The target is a DUF190 domain-containing protein from Gammaproteobacteria, possibly a single domain of it: MKRETVSVVRIYLRESEHLLHRIEKLLREEGKVAGLTVLRAVEGFTGQGEKHSAFLLDLSLDLPLVIEFFDSPERVEQLLALLTAHFDLPHIITWSADRVSA

The starting binder is a nanobody: QVQLQESGGGLVQAGGSLRLSCAASGSTLSTYAVGWYRQAPGKQRELVAVIYKDMTSYADSVKGRFTISRDNAKNTVYLQMDSLRPEDTAVYYCNANDFRDPSLNYWGQGTQVTVSS

Predicted structure:
């Protein structure tokens, strides 16, 4: 059993931003990251938008997408630097994890 | 196996310029992401700039002052450093990382840059 340190990334975006295929192409076809998953949320919000009067239907129906991938810390650092320079991605989180393999 | 050799470091006064070179032997850099990192004494190594194909990215602390570029014919990546400040003093390292193959990750030995006030 091998344990390798990886960085895991989640990019939160909305379907209406039409960024998924461009980001996925970079990560999968060009970068060949160790693993990539696209998650579609049933419900959520990511806004910092101004709240106005009590309109009952202020819920967003533009569902969030989460692009999750992982790779070595150095590859992730470089990929994130490139992604953030070329895409407007204000909602990214990362964490360290161990990849377990036989 | 790729070997990377940094050059172009030295002592320079604040406001001055230096151009670092990262020359590769053993394989072409055209398919690699090439990053410049720096490490000041007592600090962690930080990514300064990276180039991959026609995409570039810079640390906020160096945007507008540093420019990374690649000459595929010379198999060399450059870091042009302008408007240097004393806080840019560090050992600068070149890294080549092939995103398609994690075993293809190489580091140079570093070149010292010292910016005097």
């Amino acid at each position: 059993m091998k344990r390798e340190t990886v960085s895991v990334v989640r990019i939160y975006l909305r379907e209406s931003e039409h960024l998924l295929h461009r980001i996925e192409k970079l990560l999968r076809e060009e970068g060949k990251v160790a693993g990539l998953t696209v998650l579609r949320a049933v419900e959520g919000f990511t806004g910092q938008g101004e709240k106005h009067s009590a309109f009952l239907l202020d819920l967003s129906l533009d569902l969030p997408l989460v692009i999750e991938f992982f790779d070595s810390p150095e590859r992730v650092e470089q990929l994130l630097a490139l992604l953030t320079a070329h895409f407007d991605l204000p909602h990214i989180i990362t964490w360290s994890a161990d990849r377990v393999s036989a | 196996q790729v070997q990377l050799q940094e050059s172009g470091g030295g002592l320079v006064q604040a406001g001055g310029s230096l151009r670092l070179s990262c020359a590769a032997s053993g394989s072409t850099l055209s398919t690699y992401a090439v990053g410049w990192y720096r490490q000041a004494p007592g600090k962690q190594r930080e990514l300064v700039a990276v180039i991959y194909k026609d995409m570039t990215s810079y640390a906020d602390s160096v945007k507008g002052r540093f420019t990374i570029s690649r000459d595929n014919a010379k198999n060399t990546v450059y870091l042009q450093m302008d408007s240097l400040r004393p806080e840019d003093t560090a050992v600068y390292y070149c890294n080549a990382n092939d995103f398609r193959d994690p075993s293809l990750n190489y580091w140079g030995q570093g070149t010292q840059v010292t910016v005097s006030s």

The site is mostly helical, comprising target residues L26, E30 and G31 and a stretch from E74 to H86, with K32 in an adjoining loop. The nanobody meets it through CDR2, CDR3 and framework residues Y37 and L47. All structures and binding outcomes here are computational predictions, not assay results. Numbering is sequential along each chain rather than by an antibody scheme. Swapped residues always belong to the binder, and the residues they contact belong to the target.

The first mutant is Y52->L/A59->G/F99->D/R100->S. In CDR2, Y52 lies against E30 and L82 and hydrogen-bonds to the E30 backbone, while A59 has no steady contact. In CDR3, F99 touches G31, R75, Q78, L79 and L82, its backbone bonding to R75, and R100 rests on K32. Together the swaps yield a far tighter predicted binder, and all are carried forward. L52 still meets E30 and L82, but the other new residues make no steady contact, and binder N97 and D98 lose their bonds to Q78 and R75. These losses do not explain the gain, which cannot be assigned to any one swap.

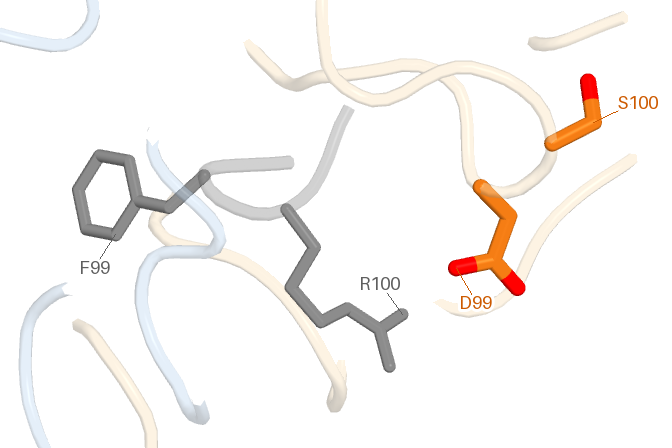
F99->D/R100->S, with the old binder laid onto the new pose and no target residue near enough to draw; close-ups show old side chains in gray, new ones in orange and target residues in blue. These views use one predicted model apiece and draw its polar contacts as dashes; the text follows the consensus of the predictions, so the two can differ.

N95->S shortens a CDR3 side chain that hydrogen-bonds to Q78. Judged against the best design so far, the mutant's predicted hold is looser. S95 only grazes Q78, and binder Y37 loses a bond to E77. Serine is probably too short to stand in for the asparagine amide.

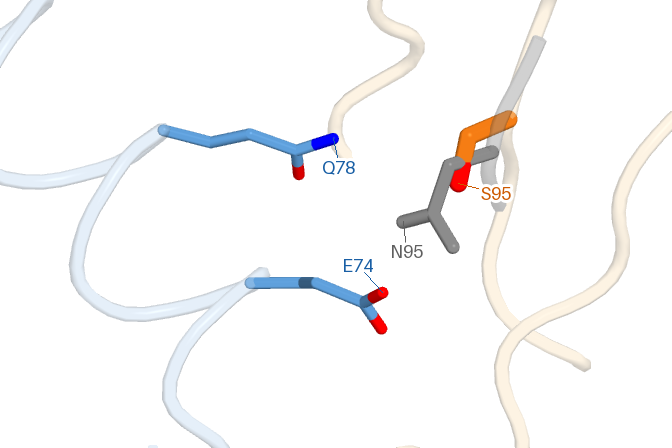
N95->S with target E74 and Q78.

L52->I moves the branch point of the side chain lying against E30 and L82. With this swap, the binder is predicted to hold the target much less firmly. I52 reaches only L82, and the backbone bond from binder T56 to H86 disappears, although binder N97 regains its bond to Q78. Since the residues are isomers, shape is the likely cause.

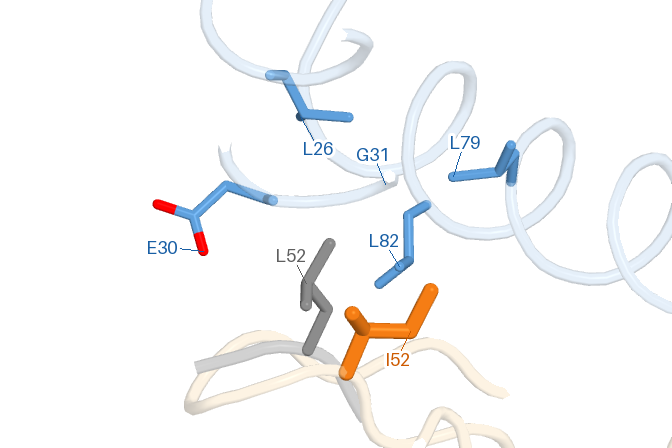
L52->I with target L26, E30, G31, L79 and L82.

M55->W puts a large ring in place of the CDR2 methionine that touches L26 and H86. Predicted binding worsens. W55 keeps both partners, adds F87 and hydrogen-bonds to E30, while binder W107 loses contact with E74. The rigid ring may fit only by shifting the binder at a cost elsewhere.

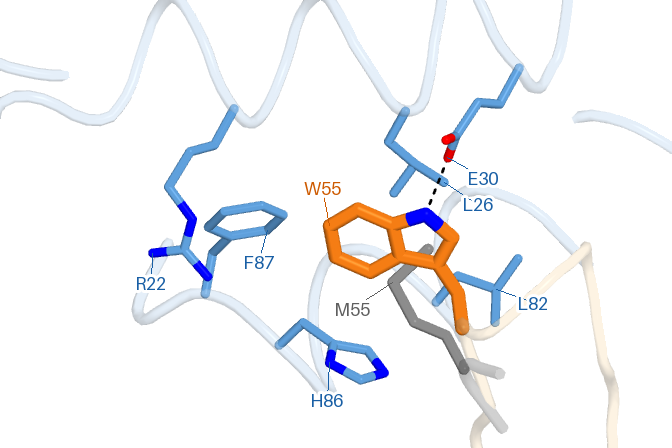
M55->W with target L26, E30, L82, H86 and F87.

L52->F replaces the leucine touching E30 and L82 with an aromatic residue. It yields a looser binder in the model. F52 extends to L26 and G31 as well, and binder M55 gains L82. The wider contact brings no benefit, perhaps because a flat ring suits this surface less well than leucine does.

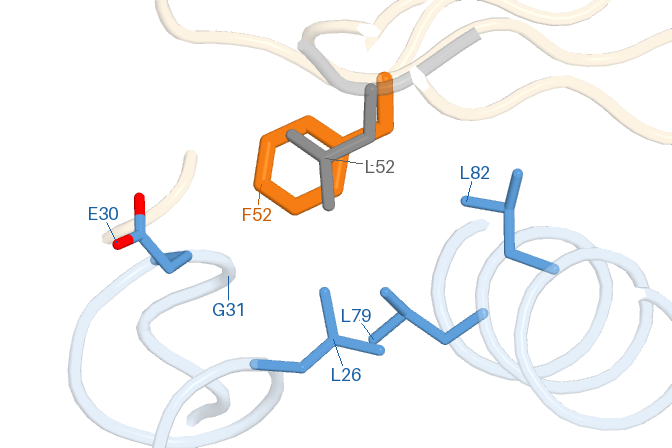
L52->F with target L26, E30, G31, L79 and L82.

L52->Y restores the original tyrosine at the same spot beside E30 and L82. The predicted hold is far looser, and the complex has no reliable pose. This suggests that leucine contributed to the first mutant's gain. Tyrosine did have a place in the starting complex, however, so its effect probably depends on the surrounding sequence.

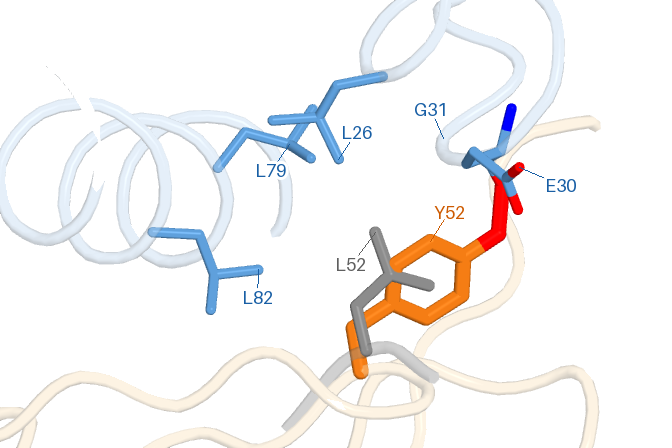
L52->Y with target L26, E30, G31, L79 and L82.

V50->L/T56->Y/N95->T alters the CDR2 valine that meets Q78 and L82, the threonine whose backbone bonds to H86, and the asparagine bonded to Q78. This mutant is expected to hold the target less firmly. L50 and Y56 preserve their predecessors' contacts, but T95 has no steady partner. Binder L47 leaves E77 and Q78, and binder P102 replaces N97 against R75. Losing the amide at 95 is a plausible cause, though the swaps are not separated.

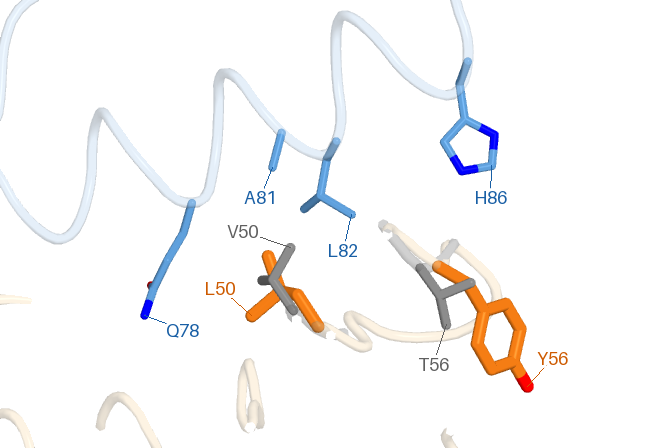
V50->L/T56->Y with target Q78, A81, L82 and H86.

T56->N exchanges one small polar residue for another where the binder's backbone bonds to H86. Predicted binding is about the same, and threonine stays. N56 makes the same bond, and a main-chain interaction probably depends little on which of these side chains is present.

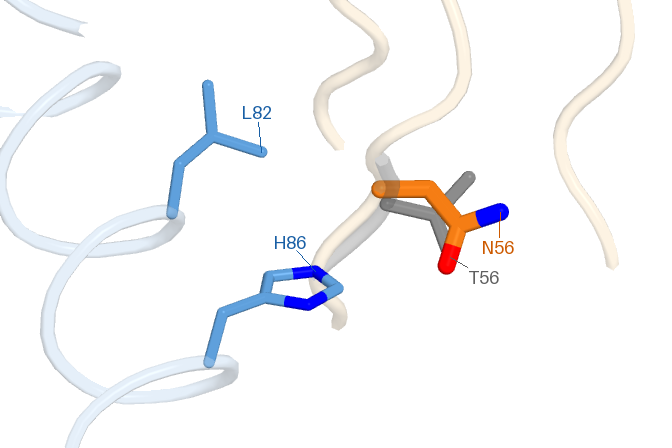
T56->N with target L82 and H86.

D98->R reverses the charge of a CDR3 residue that has no steady target contact. It yields a tighter predicted binder and is carried forward. R98 only brushes R75, a like charge, so direct attraction is an unlikely explanation. Binder S100 now meets A34 and hydrogen-bonds to D71, both in target strands. Binder N97 trades its R75 contact for a bond to Q78, and binder Y37 loses its bond to E77. The benefit may come from a resettling of the loop.

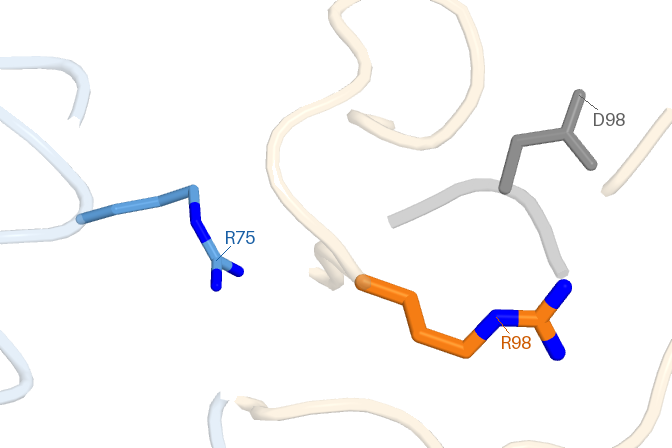
D98->R with target R75, the old binder laid onto the new pose.

A33->Q/K53->T/S57->K changes a CDR1 alanine at the fringe of Q78, the CDR2 lysine lying along E30, and a CDR2 serine that sits against A81 and L82 and bonds to the A81 backbone. Against the best design so far, the computed hold is far looser. No dependable pose emerges. Longer side chains at 33 and 57 could crowd the helix, and threonine removes a positive charge beside E30, but these effects cannot be told apart.

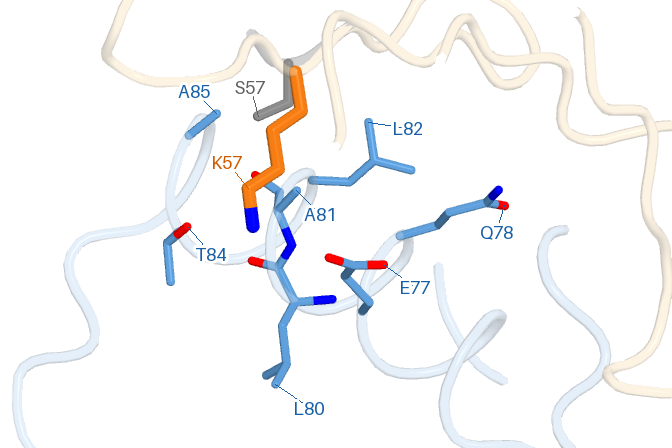
S57->K with target Q78, A81, L82 and A85, the mutant laid onto the earlier design's pose.

L52->Q places an amide where leucine contacts E30 and L82. With it, the binder is predicted to hold the target far less firmly, and its placement becomes uncertain. A polar group is probably a poor partner for L82, so the position appears to need nonpolar character as well as a particular shape.

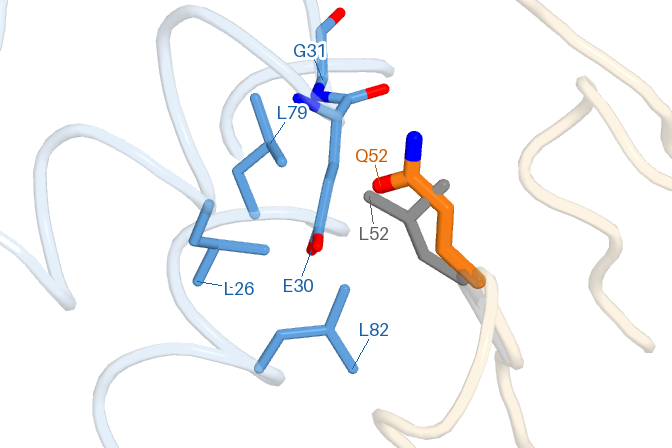
L52->Q with target L26, E30, G31, L79 and L82, the mutant laid onto the earlier design's pose.

G35->E adds an acidic side chain at a CDR1 glycine that just skims Q78. Modelled binding worsens sharply, with no trustworthy pose. There is probably little room between this position and the helix, and a carboxylate near target E74 could add repulsion.

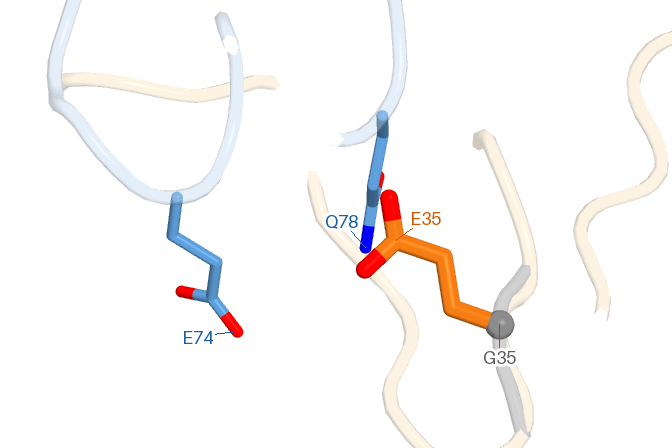
G35->E with target E74 and Q78, the mutant laid onto the earlier design's pose.

K53->D/T56->V/N95->L replaces the lysine along E30, the threonine backbone-bonded to H86, and the asparagine that now bonds to both E74 and Q78. The combination yields a much looser predicted binder whose position on the target is unresolved. Aspartate would bring a like charge to E30, and leucine cannot make the amide's hydrogen bonds. Either could contribute, and an effect of valine is not excluded.

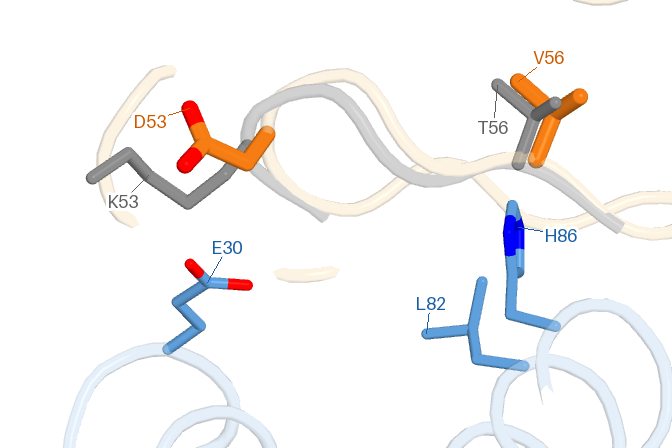
K53->D/T56->V with target E30, L82 and H86.

L52->Y/M55->F/S100->R enlarges the leucine at E30 and L82, the methionine at L26 and H86, and the serine that meets A34 and bonds to D71. The mutant's predicted hold is far looser, and no binding arrangement can be trusted. Tyrosine alone had a similar effect in an earlier background, so the result says little about the other swaps.

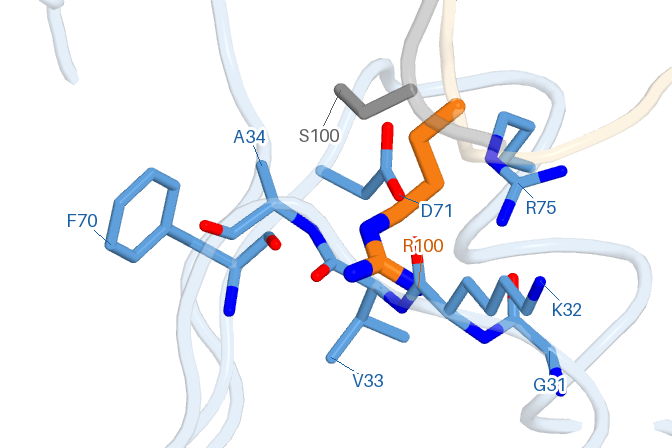
S100->R with target K32, A34, D71 and R75, the mutant laid onto the earlier design's pose.

G35->L gives the glycine at the edge of Q78 a nonpolar side chain. With this swap, the binder is expected to hold the target less firmly. L35 presses against Q78 and binder S100 gains R75, but binder L47, V50 and N95 all lose their contacts with Q78. Together with the glutamate result, this suggests that glycine leaves the space Q78 needs to reach its other partners.

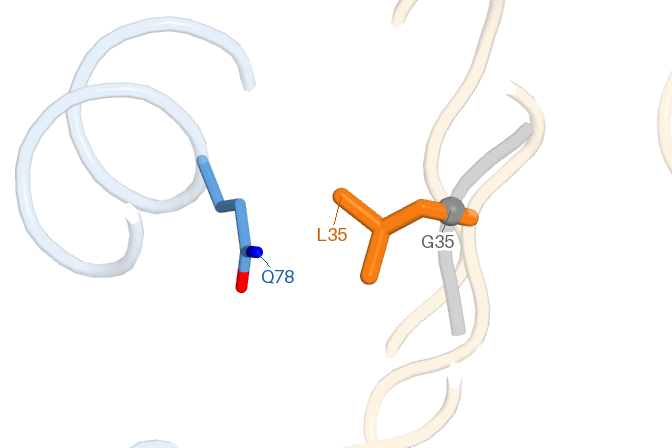
G35->L with target Q78.

L29->I/D54->L/S103->G changes a residue in each of CDR1, CDR2 and CDR3, none in steady contact with the target. Predicted binding improves, and the swaps are carried forward. The new residues also stay clear of the target. Elsewhere, binder framework residue R45 forms a salt bridge with E74, binder N97 meets R75 and binder D99 meets K32, while binder S100 loses its bond to D71. The effect is presumably indirect, perhaps through loop conformation, and no single swap can be credited.

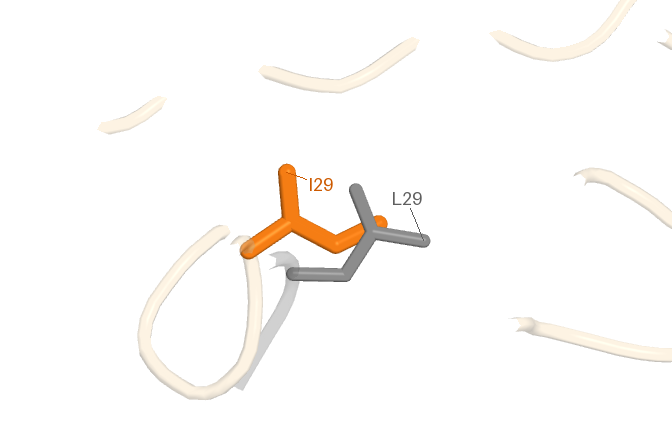
L29->I, with no target residue near enough to draw.

L52->W/M55->L/N95->H/S100->P alters the residues that touch E30 and L82, lie against L26 and H86, bond to Q78, and meet A34, respectively. It yields a far looser binder in the prediction, without a credible pose. An aromatic ring at 52 and loss of asparagine at 95 have each been unfavorable alone and may be so here, although the other swaps could also matter.

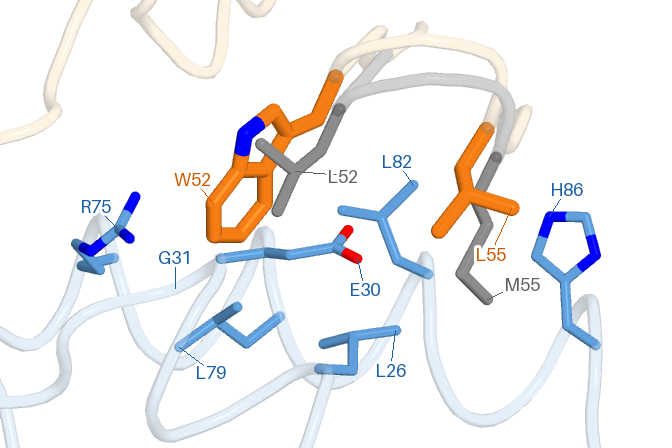
L52->W/M55->L with target L26, E30, G31, L82 and H86.

S57->K/D99->E/S100->N lengthens the serine against A81 and L82, the aspartate that touches K32 and bonds through its backbone to R75, and the serine at A34. Relative to the best design so far, the modelled hold is far looser, and the pose is undetermined. S57->K also appeared in an earlier mutant that fared as badly, which points to crowding near A81, but it is never tested alone.

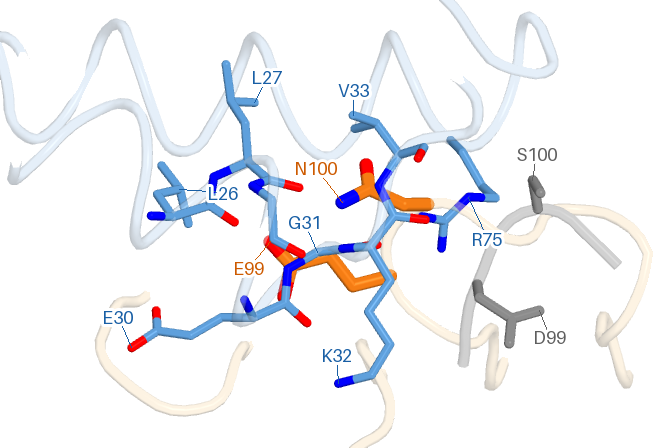
D99->E/S100->N with target E30, G31, K32 and R75, the mutant laid onto the earlier design's pose.

L52->M substitutes a flexible, unbranched chain for the leucine at E30 and L82. With it, the binder is predicted to hold the target much less firmly. M52 additionally reaches L26, G31 and L79, and binder K53 forms a salt bridge with E30, while binder R45 loses its bridge to E74. The contacts do not readily explain so large a drop, but leucine's shape again seems to matter more than reach.

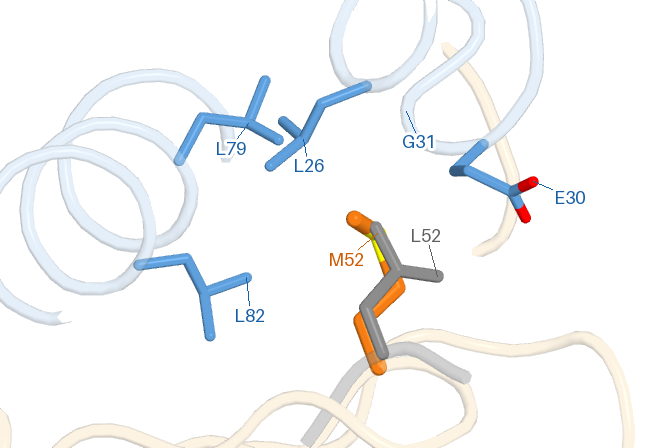
L52->M with target L26, E30, G31, L79 and L82.

The best design overall carries L29->I/Y52->L/D54->L/A59->G/D98->R/F99->D/R100->S/S103->G. It is predicted to bind far better than the starting nanobody, with a confidently modelled interface: QVQLQESGGGLVQAGGSLRLSCAASGSTISTYAVGWYRQAPGKQRELVAVILKLMTSYGDSVKGRFTISRDNAKNTVYLQMDSLRPEDTAVYYCNANRDSDPGLNYWGQGTQVTVSS

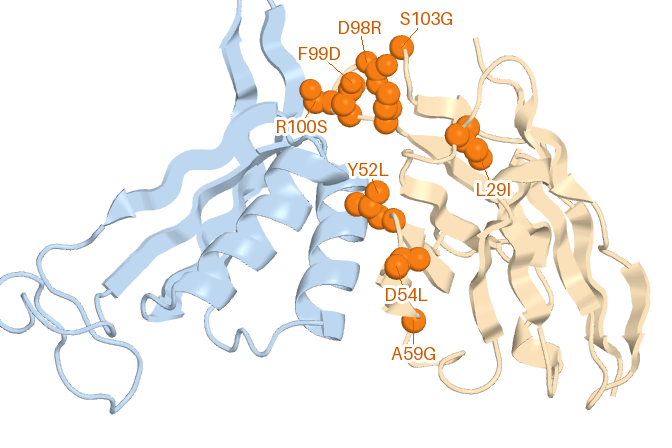
The final complex, with the target in pale blue, the binder in pale orange and the side chains that differ from the start as orange spheres.

The predictions favor a binder organized around target Q78 and L82. Q78 takes hydrogen bonds from binder Y37, N95 and N97 and is flanked by binder L47 and V50, an arrangement best served by asparagine at 95 and glycine at 35. Beside L82 and E30, leucine at binder position 52 outperforms every alternative tried, whether isomeric, unbranched, polar or aromatic. Methionine is preferred to tryptophan at 55, against L26 and H86, while 56 bonds through its backbone and accepts threonine or asparagine.

Around this core, the favored design has a small serine at 57 against A81, lysine at 53 beside E30 and arginine at 45 paired with E74, although none is tested in isolation. In CDR3, arginine is preferred to aspartate at 98, and binder D99 and S100 meet K32 and A34. The models argue against adding a side chain at 35, giving up the amide at 95, or replacing residues 52 and 55 merely to touch more of the target.